Scientist: The target is a bacterial protein containing a pyridoxamine 5'-phosphate oxidase N-terminal domain. The site spans several strands and the neighbouring helices and loops.

The target's sequence is: MAFVWDPDHRSFLDEHVWAILATGRRDGSPQQSMVGYAVDDEGCLLVSVKSYTAKWKNACRQPVVSLAVPDGRSHLVIYGKAETISTEPLRSVLTAQVFAALSGAPAPEPSTIVEMLDDQQRTVLRVTPEKAIFHT

The starting minibinder, 81 residues long, is: MDEDDDDEEYLEDIIDMLEFQMFIVQMKIIKLEPKLEKAKKTGGKKGKKEKRKIKKKLKILKRLLEILQILLKILNFLEKK

Backbone model:
């Protein structure tokens, strides 16, 4: 069953840039961290993360994740599965989109950021949403 | 050890957020520089006003970038143990 964004939920996403990402630890308990995100053309959430962090390692081990996008007492919760992308050319293509979305500037040419991504040990989580619930 | 692999270190999260903020500032600078060049070529009263506005923003952003770069260098040094 294909997920389709409710227009109001998508609008809420477009008005924000920060979320709390929840990943599963080895024992199944949750781990949370703050992340910045973008939404790609297919409606997936893109998150640039460091490959040495728990959020990357946990998602590599098992892909079930959730995100909460807060605005005061209101928040949008997204459940989905993360793809863990660490190789070219997709890593730099997706990272360029995240940088563009968060900065409001044109996306850099992907090939020009590869060395920087290597130096910073950056990878991408691409979260395919499966369910979204807005709370107010 | 293995149990430490699935938890975040506080300093690592701070470094990640600072690198993210630094990149956002860099992208804002990259967005404004072509606009400055265009304003320089437009000229006239409108061009001079737009040029001054962009130069002020760039000065602030470039100073912020310098501060973030210094802070990030310090935090990366402290993380290395």
């Amino acid at each position: 069953m294909a997920f389709v964004w409710d227009p109001d939920h998508r609008s809420f996403l477009d008005e924000h840039v920060w979320a709390i990402l929840a990943t599963g630890r080895r024992d199944g308990s949750p781990q949370q961290s703050m992340v910045g995100y973008a939404v790609d053309d297919e409606g997936c959430l893109l998150v640039s993360v460091k490959s040495y962090t728990a959020k990357w390692k946990n998602a590599c081990r098992q892909p079930v994740v959730s995100l909460a996008v807060p605005d005061g007492r209101s928040h949008l919760v997204i459940y989905g599965k993360a793809e863990t992308i660490s190789t070219e050319p997709l890593r730099s293509v997706l990272t360029a989109q995240v940088f563009a979305a968060l900065s409001g500037a044109p996306a850099p040419e992907p090939s020009t950021i590869v060395e920087m991504l290597d130096d910073q040990q950056r990878t991408v989580l691409r979260v395919t949403p499966e369910k979204a619930i807005f709370h107010t | 050890m293995d149990e430490d692999d699935d938890d975040e270190e506080y300093l690592e999260d701070i470094i990640d957020m600072l690198e993210f903020q630094m990149f956002i500032v860099q992208m804002k600078i990259i967005k404004l520089e072509p606009k400055l060049e265009k304003a320089k070529k437009t000229g006239g009263k409108k061009g001079k006003k737009e040029k001054r506005k962009i130069k002020k923003k760039l000065k602030i952003l470039k100073r912020l970038l310098e501060i973030l770069q210094i802070l990030l260098k310090i935090l990366n040094f402290l993380e290395k143990k």

Colleague: Every structure and outcome here is a computed prediction, not a laboratory measurement.

Scientist: What does E8->R + D16->G do in the binder's first helix?

Colleague: The starting design has no reliable placement on the target, so the old contacts are unknown. This candidate is less likely to bind, by the model. It cannot be placed either, leaving the reason unclear.

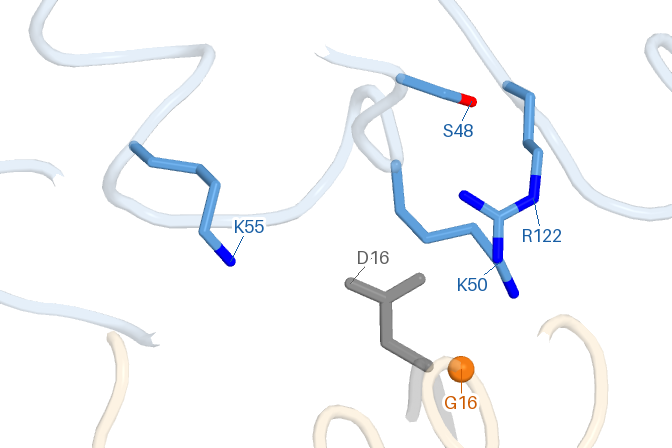
D16->G near target K50, K55 and R122, with the old side chain gray, the new residue orange and the target blue. The close-ups each come from a single predicted structure, whose polar contacts are dashed; some don't hold up in repeat predictions, and the text doesn't count them.

Scientist: What about replacing two acids with D16->Q + E19->Y?

Colleague: That is predicted to destabilize the complex. Losing negative charge may matter, but there is no dependable structure to show it.

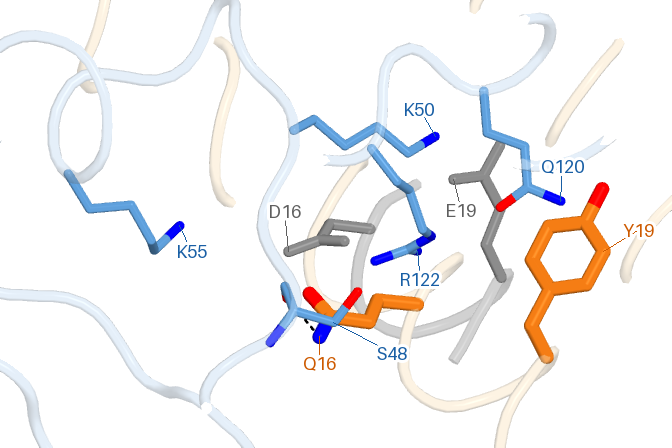
D16->Q + E19->Y near target K50, K55, Q120 and R122.

Scientist: And D6->H + F20->D?

Colleague: Binding is less likely, by the model. The placement remains uncertain, so contacts offer no explanation.

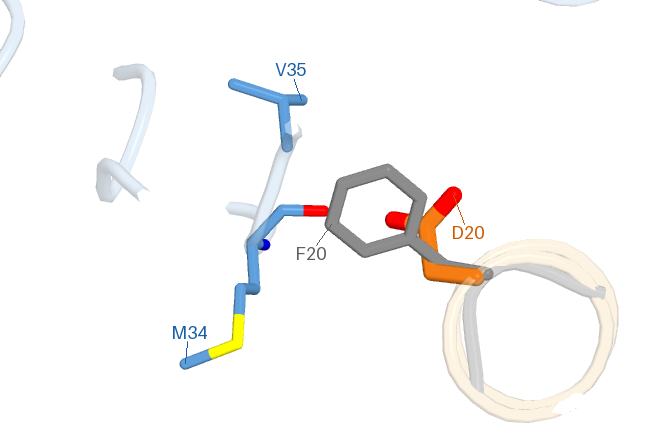
F20->D in an overlay, with target M34 and V35.

Scientist: Does shortening a methionine, M27->A, matter?

Colleague: The candidate is about as likely to bind, by the model. It does take up a defined position, with the alanine against target S103, but the starting sequence remains the working design.

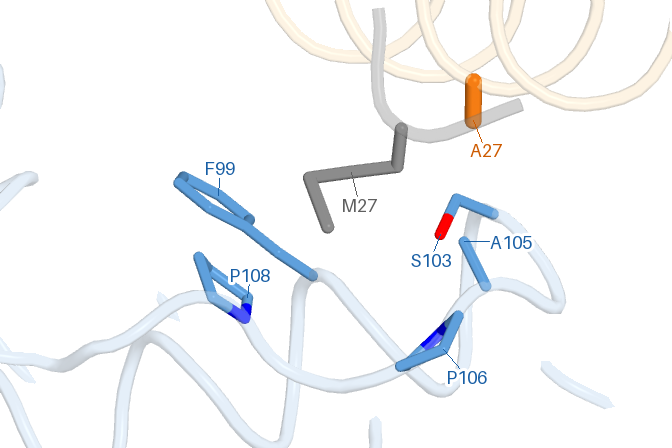
M27->A near target F99, S103 and P108.

Scientist: How does F23->I, trading a ring for a branched side chain, fare?

Colleague: It is predicted to stabilize the complex and enters the working design. The isoleucine rests against target F99 and M116, and probably fits between these hydrophobic neighbours more easily than phenylalanine.

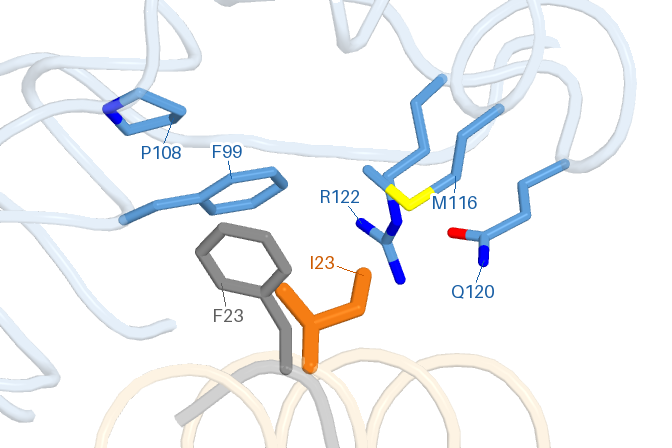
F23->I near target F99 and M116.

Scientist: From there, what does E8->I + E19->N do?

Colleague: Binder E8 lies against target T53 and A54, hydrogen bonds to the backbone of A54 and K55, and forms a salt bridge with K55. Binder E19 pairs with target K50 and touches Q120. This candidate is far less likely to bind, by the model, and can no longer be placed reliably. Lost charge pairing is a plausible cause, though this pair alone cannot apportion blame.

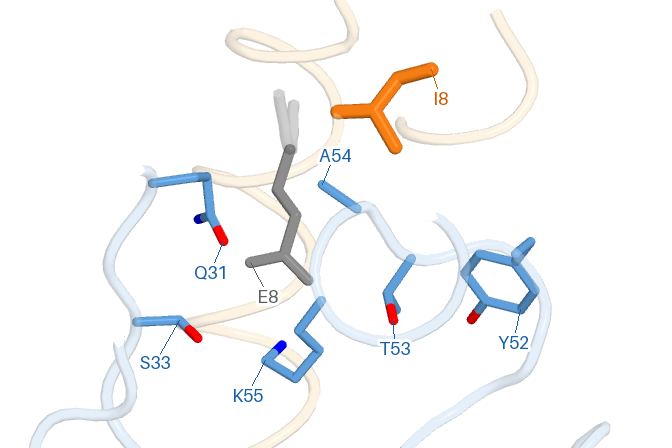
E8->I near target T53, A54 and K55.

Scientist: Suppose that same glutamate becomes a shorter acid, E8->D?

Colleague: Predicted stability is essentially unchanged, and the working design keeps E8. Aspartate preserves the packing, the salt bridge to target K55 and the hydrogen bond to A54, which apparently suffices.

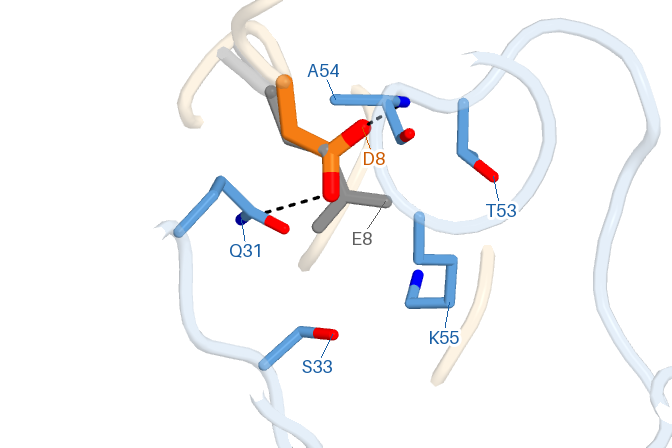
E8->D near target T53, A54 and K55.

Scientist: What happens with D16->W + E19->N?

Colleague: Like E19, binder D16 touches target K50. It also forms salt bridges with target K55 and R122, and its backbone hydrogen bonds to R122. The changes are predicted to destabilize the complex greatly, leaving no trustworthy arrangement. This basic patch probably needs acidic partners.

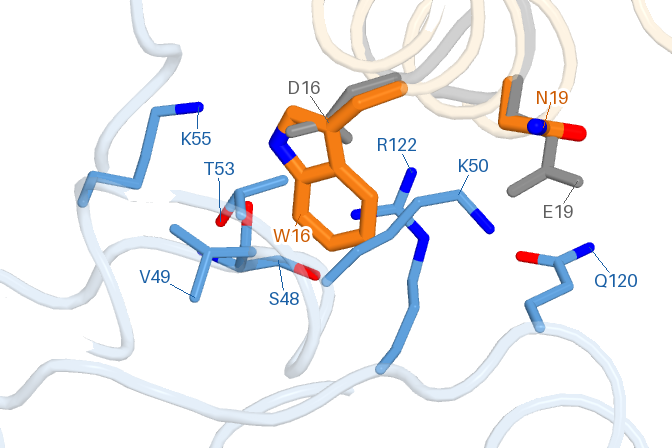
D16->W + E19->N in an overlay, with target K50, K55 and R122.

Scientist: And D16->L by itself?

Colleague: It makes binding less likely, by the model, and the placement becomes uncertain. Leucine is broadly similar in shape to aspartate but cannot form salt bridges, suggesting that the charge matters.

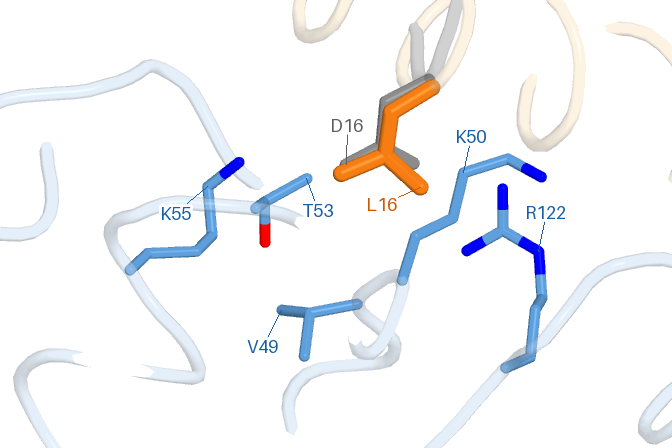
D16->L in an overlay, with target K50, K55 and R122.

Scientist: What about E19->N alone, at the contact with target K50?

Colleague: That candidate is far less likely to bind, by the model, and has no settled position. A shorter, neutral amide apparently cannot replace the glutamate. This change could by itself account for both earlier pairs containing it.

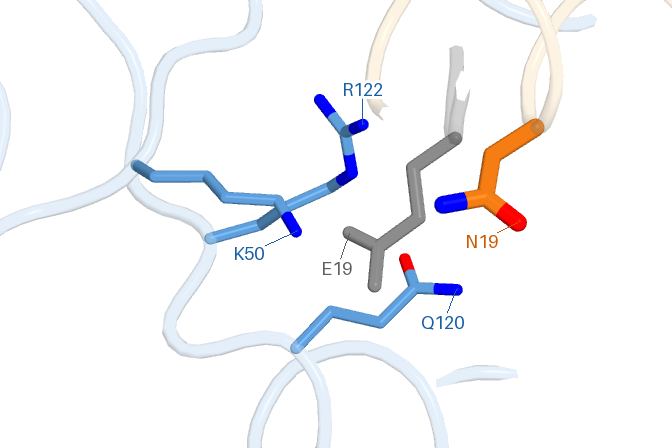
E19->N near target K50, Q120 and R122.

Scientist: How about E19->K + M27->A?

Colleague: Binder M27 lies against target F99, A105 and P108, while E19 pairs with target K50. The prediction is a strongly destabilized complex with no clear placement. Lysine may be repelled by the basic patch, though its effect is not separated from the alanine's.

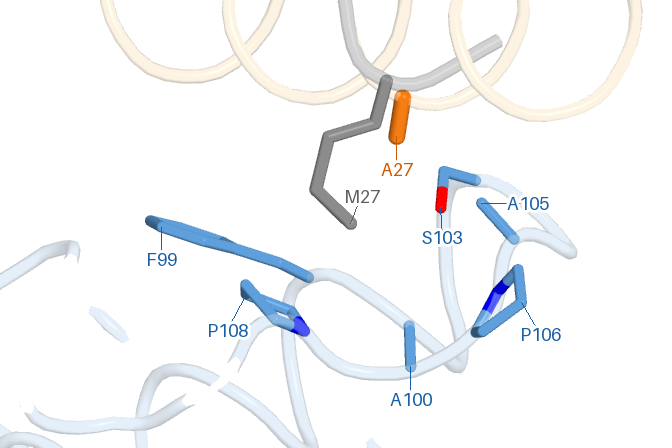
M27->A in an overlay, with target F99, A105 and P108.

Scientist: What does F20->L + K31->H do?

Colleague: Binder F20 sits among target W18, S48, V98, F99, L102 and R122. Binder K31 touches target G104 and A105 and hydrogen bonds to the G104 backbone. This candidate is far more likely to bind, by the model, and both changes join the working design.

The leucine contacts target F99 and L102, and the histidine meets the target loop at A105 and P106. Elsewhere, binder E9 gains a salt bridge with target R25 and packing against Q31 and A54, while binder D6 lets go of target R25, R26 and N58. A smaller hydrophobic side chain may let the helix settle better, but neither change can be credited alone.

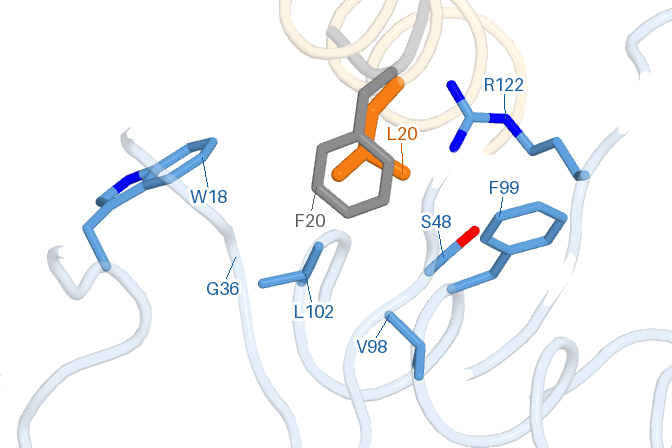
F20->L near target W18, F99, L102 and R122.

Scientist: On that background, what about I24->A?

Colleague: Binder I24 rests on target L102 and S103. Trimming it is predicted to destabilize the complex. Alanine reaches the same residues, presumably burying less surface. Distant contacts also rearrange, and binder E9 loses its salt bridge with target R25.

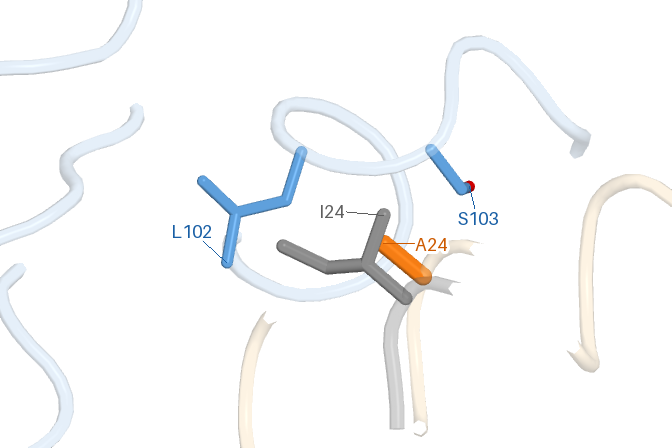
I24->A near target L102 and S103.

Scientist: And the combination I24->A + K28->R?

Colleague: Binder K28 also leans on target S103. By the model, this candidate is less likely to bind than the working design. The alanine still meets target L102 and S103, while the arginine only grazes S103, so it seems not to make up for the lost bulk.

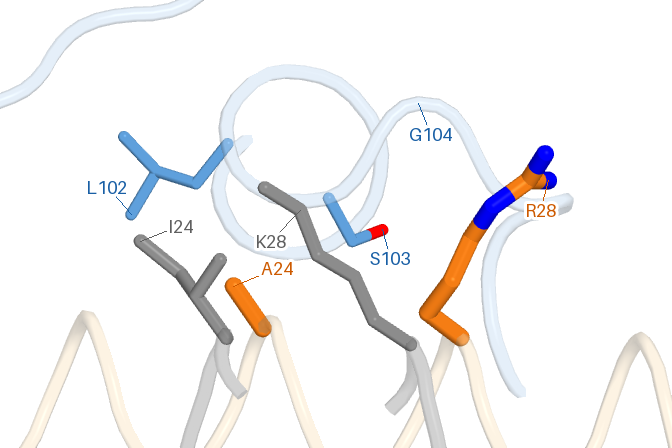
I24->A + K28->R near target L102, S103 and G104.

Scientist: How does D13->N + M27->L turn out?

Colleague: Binder D13 hydrogen bonds to target Q31, touches S33 and pairs with K55. Binder M27 now rests on target F99 and P108. The pair is predicted to destabilize the complex. The binder shifts, with the asparagine only brushing target S33 and K55, and the leucine meeting target F99, S103 and P108. The missing salt bridge is a likely contributor, although leucine's shape could also matter.

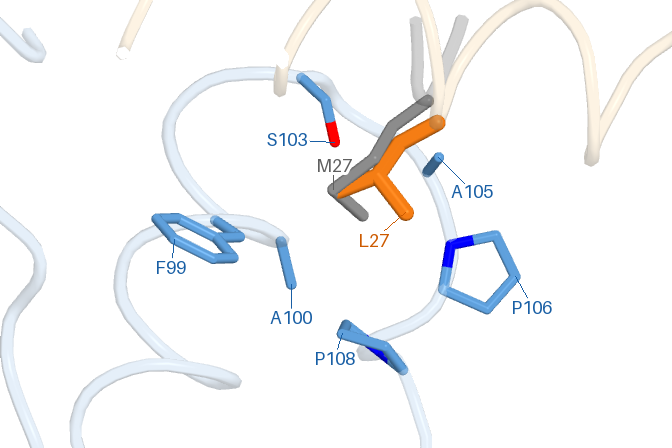
M27->L near target F99, S103 and P108.

Scientist: What about I23->K?

Colleague: Binder I23 sits against target F99 and M116. With lysine, binding is less likely, by the model. It touches the same residues, but its charge probably suits them poorly. Binder D13 and D16 also lose hydrogen bonds to target Q31 and K50, respectively.

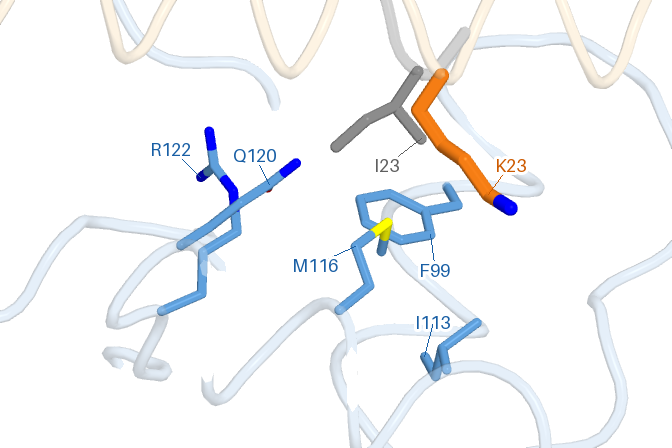
I23->K near target F99 and M116.

Scientist: Which design comes out best overall?

Colleague: The one carrying F20->L + F23->I + K31->H, which has a confidently predicted interface and is far more likely to bind than the start, by the model.

Its sequence is: MDEDDDDEEYLEDIIDMLELQMIIVQMKIIHLEPKLEKAKKTGGKKGKKEKRKIKKKLKILKRLLEILQILLKILNFLEKK

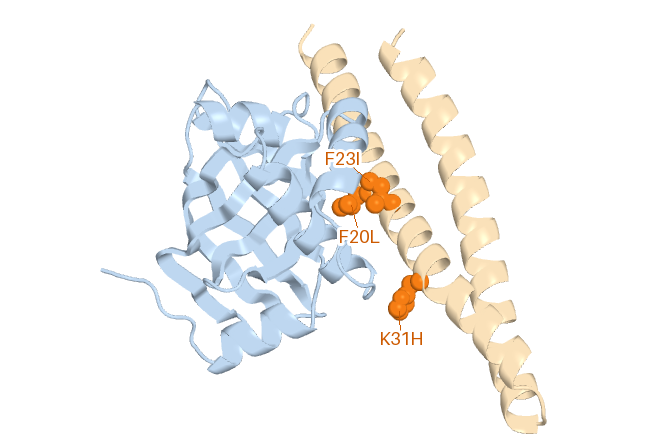
The whole final complex, with the target pale blue, the binder pale orange and the side chains that differ from the start as orange spheres.

Scientist: So what does this target want from a binder?

Colleague: The predictions favor a helix with an acidic stretch followed by a hydrophobic one. Binder D16 and E19 engage the target's basic cluster of K50, K55 and R122, and single changes support keeping both acidic. Binder E9 and D13 extend the pairing to target R25 and K55, though the evidence for them is less direct.

Further along, the predictions favor medium-sized hydrophobic side chains: binder L20, I23, I24 and M27 against target F99, L102, P108 and M116. Binder H31 meets the adjoining loop, though it and L20 are supported only as a pair. The things to avoid are removing the charge at binder position 16 or 19, putting phenylalanine or lysine at 23, and shrinking 24 to alanine.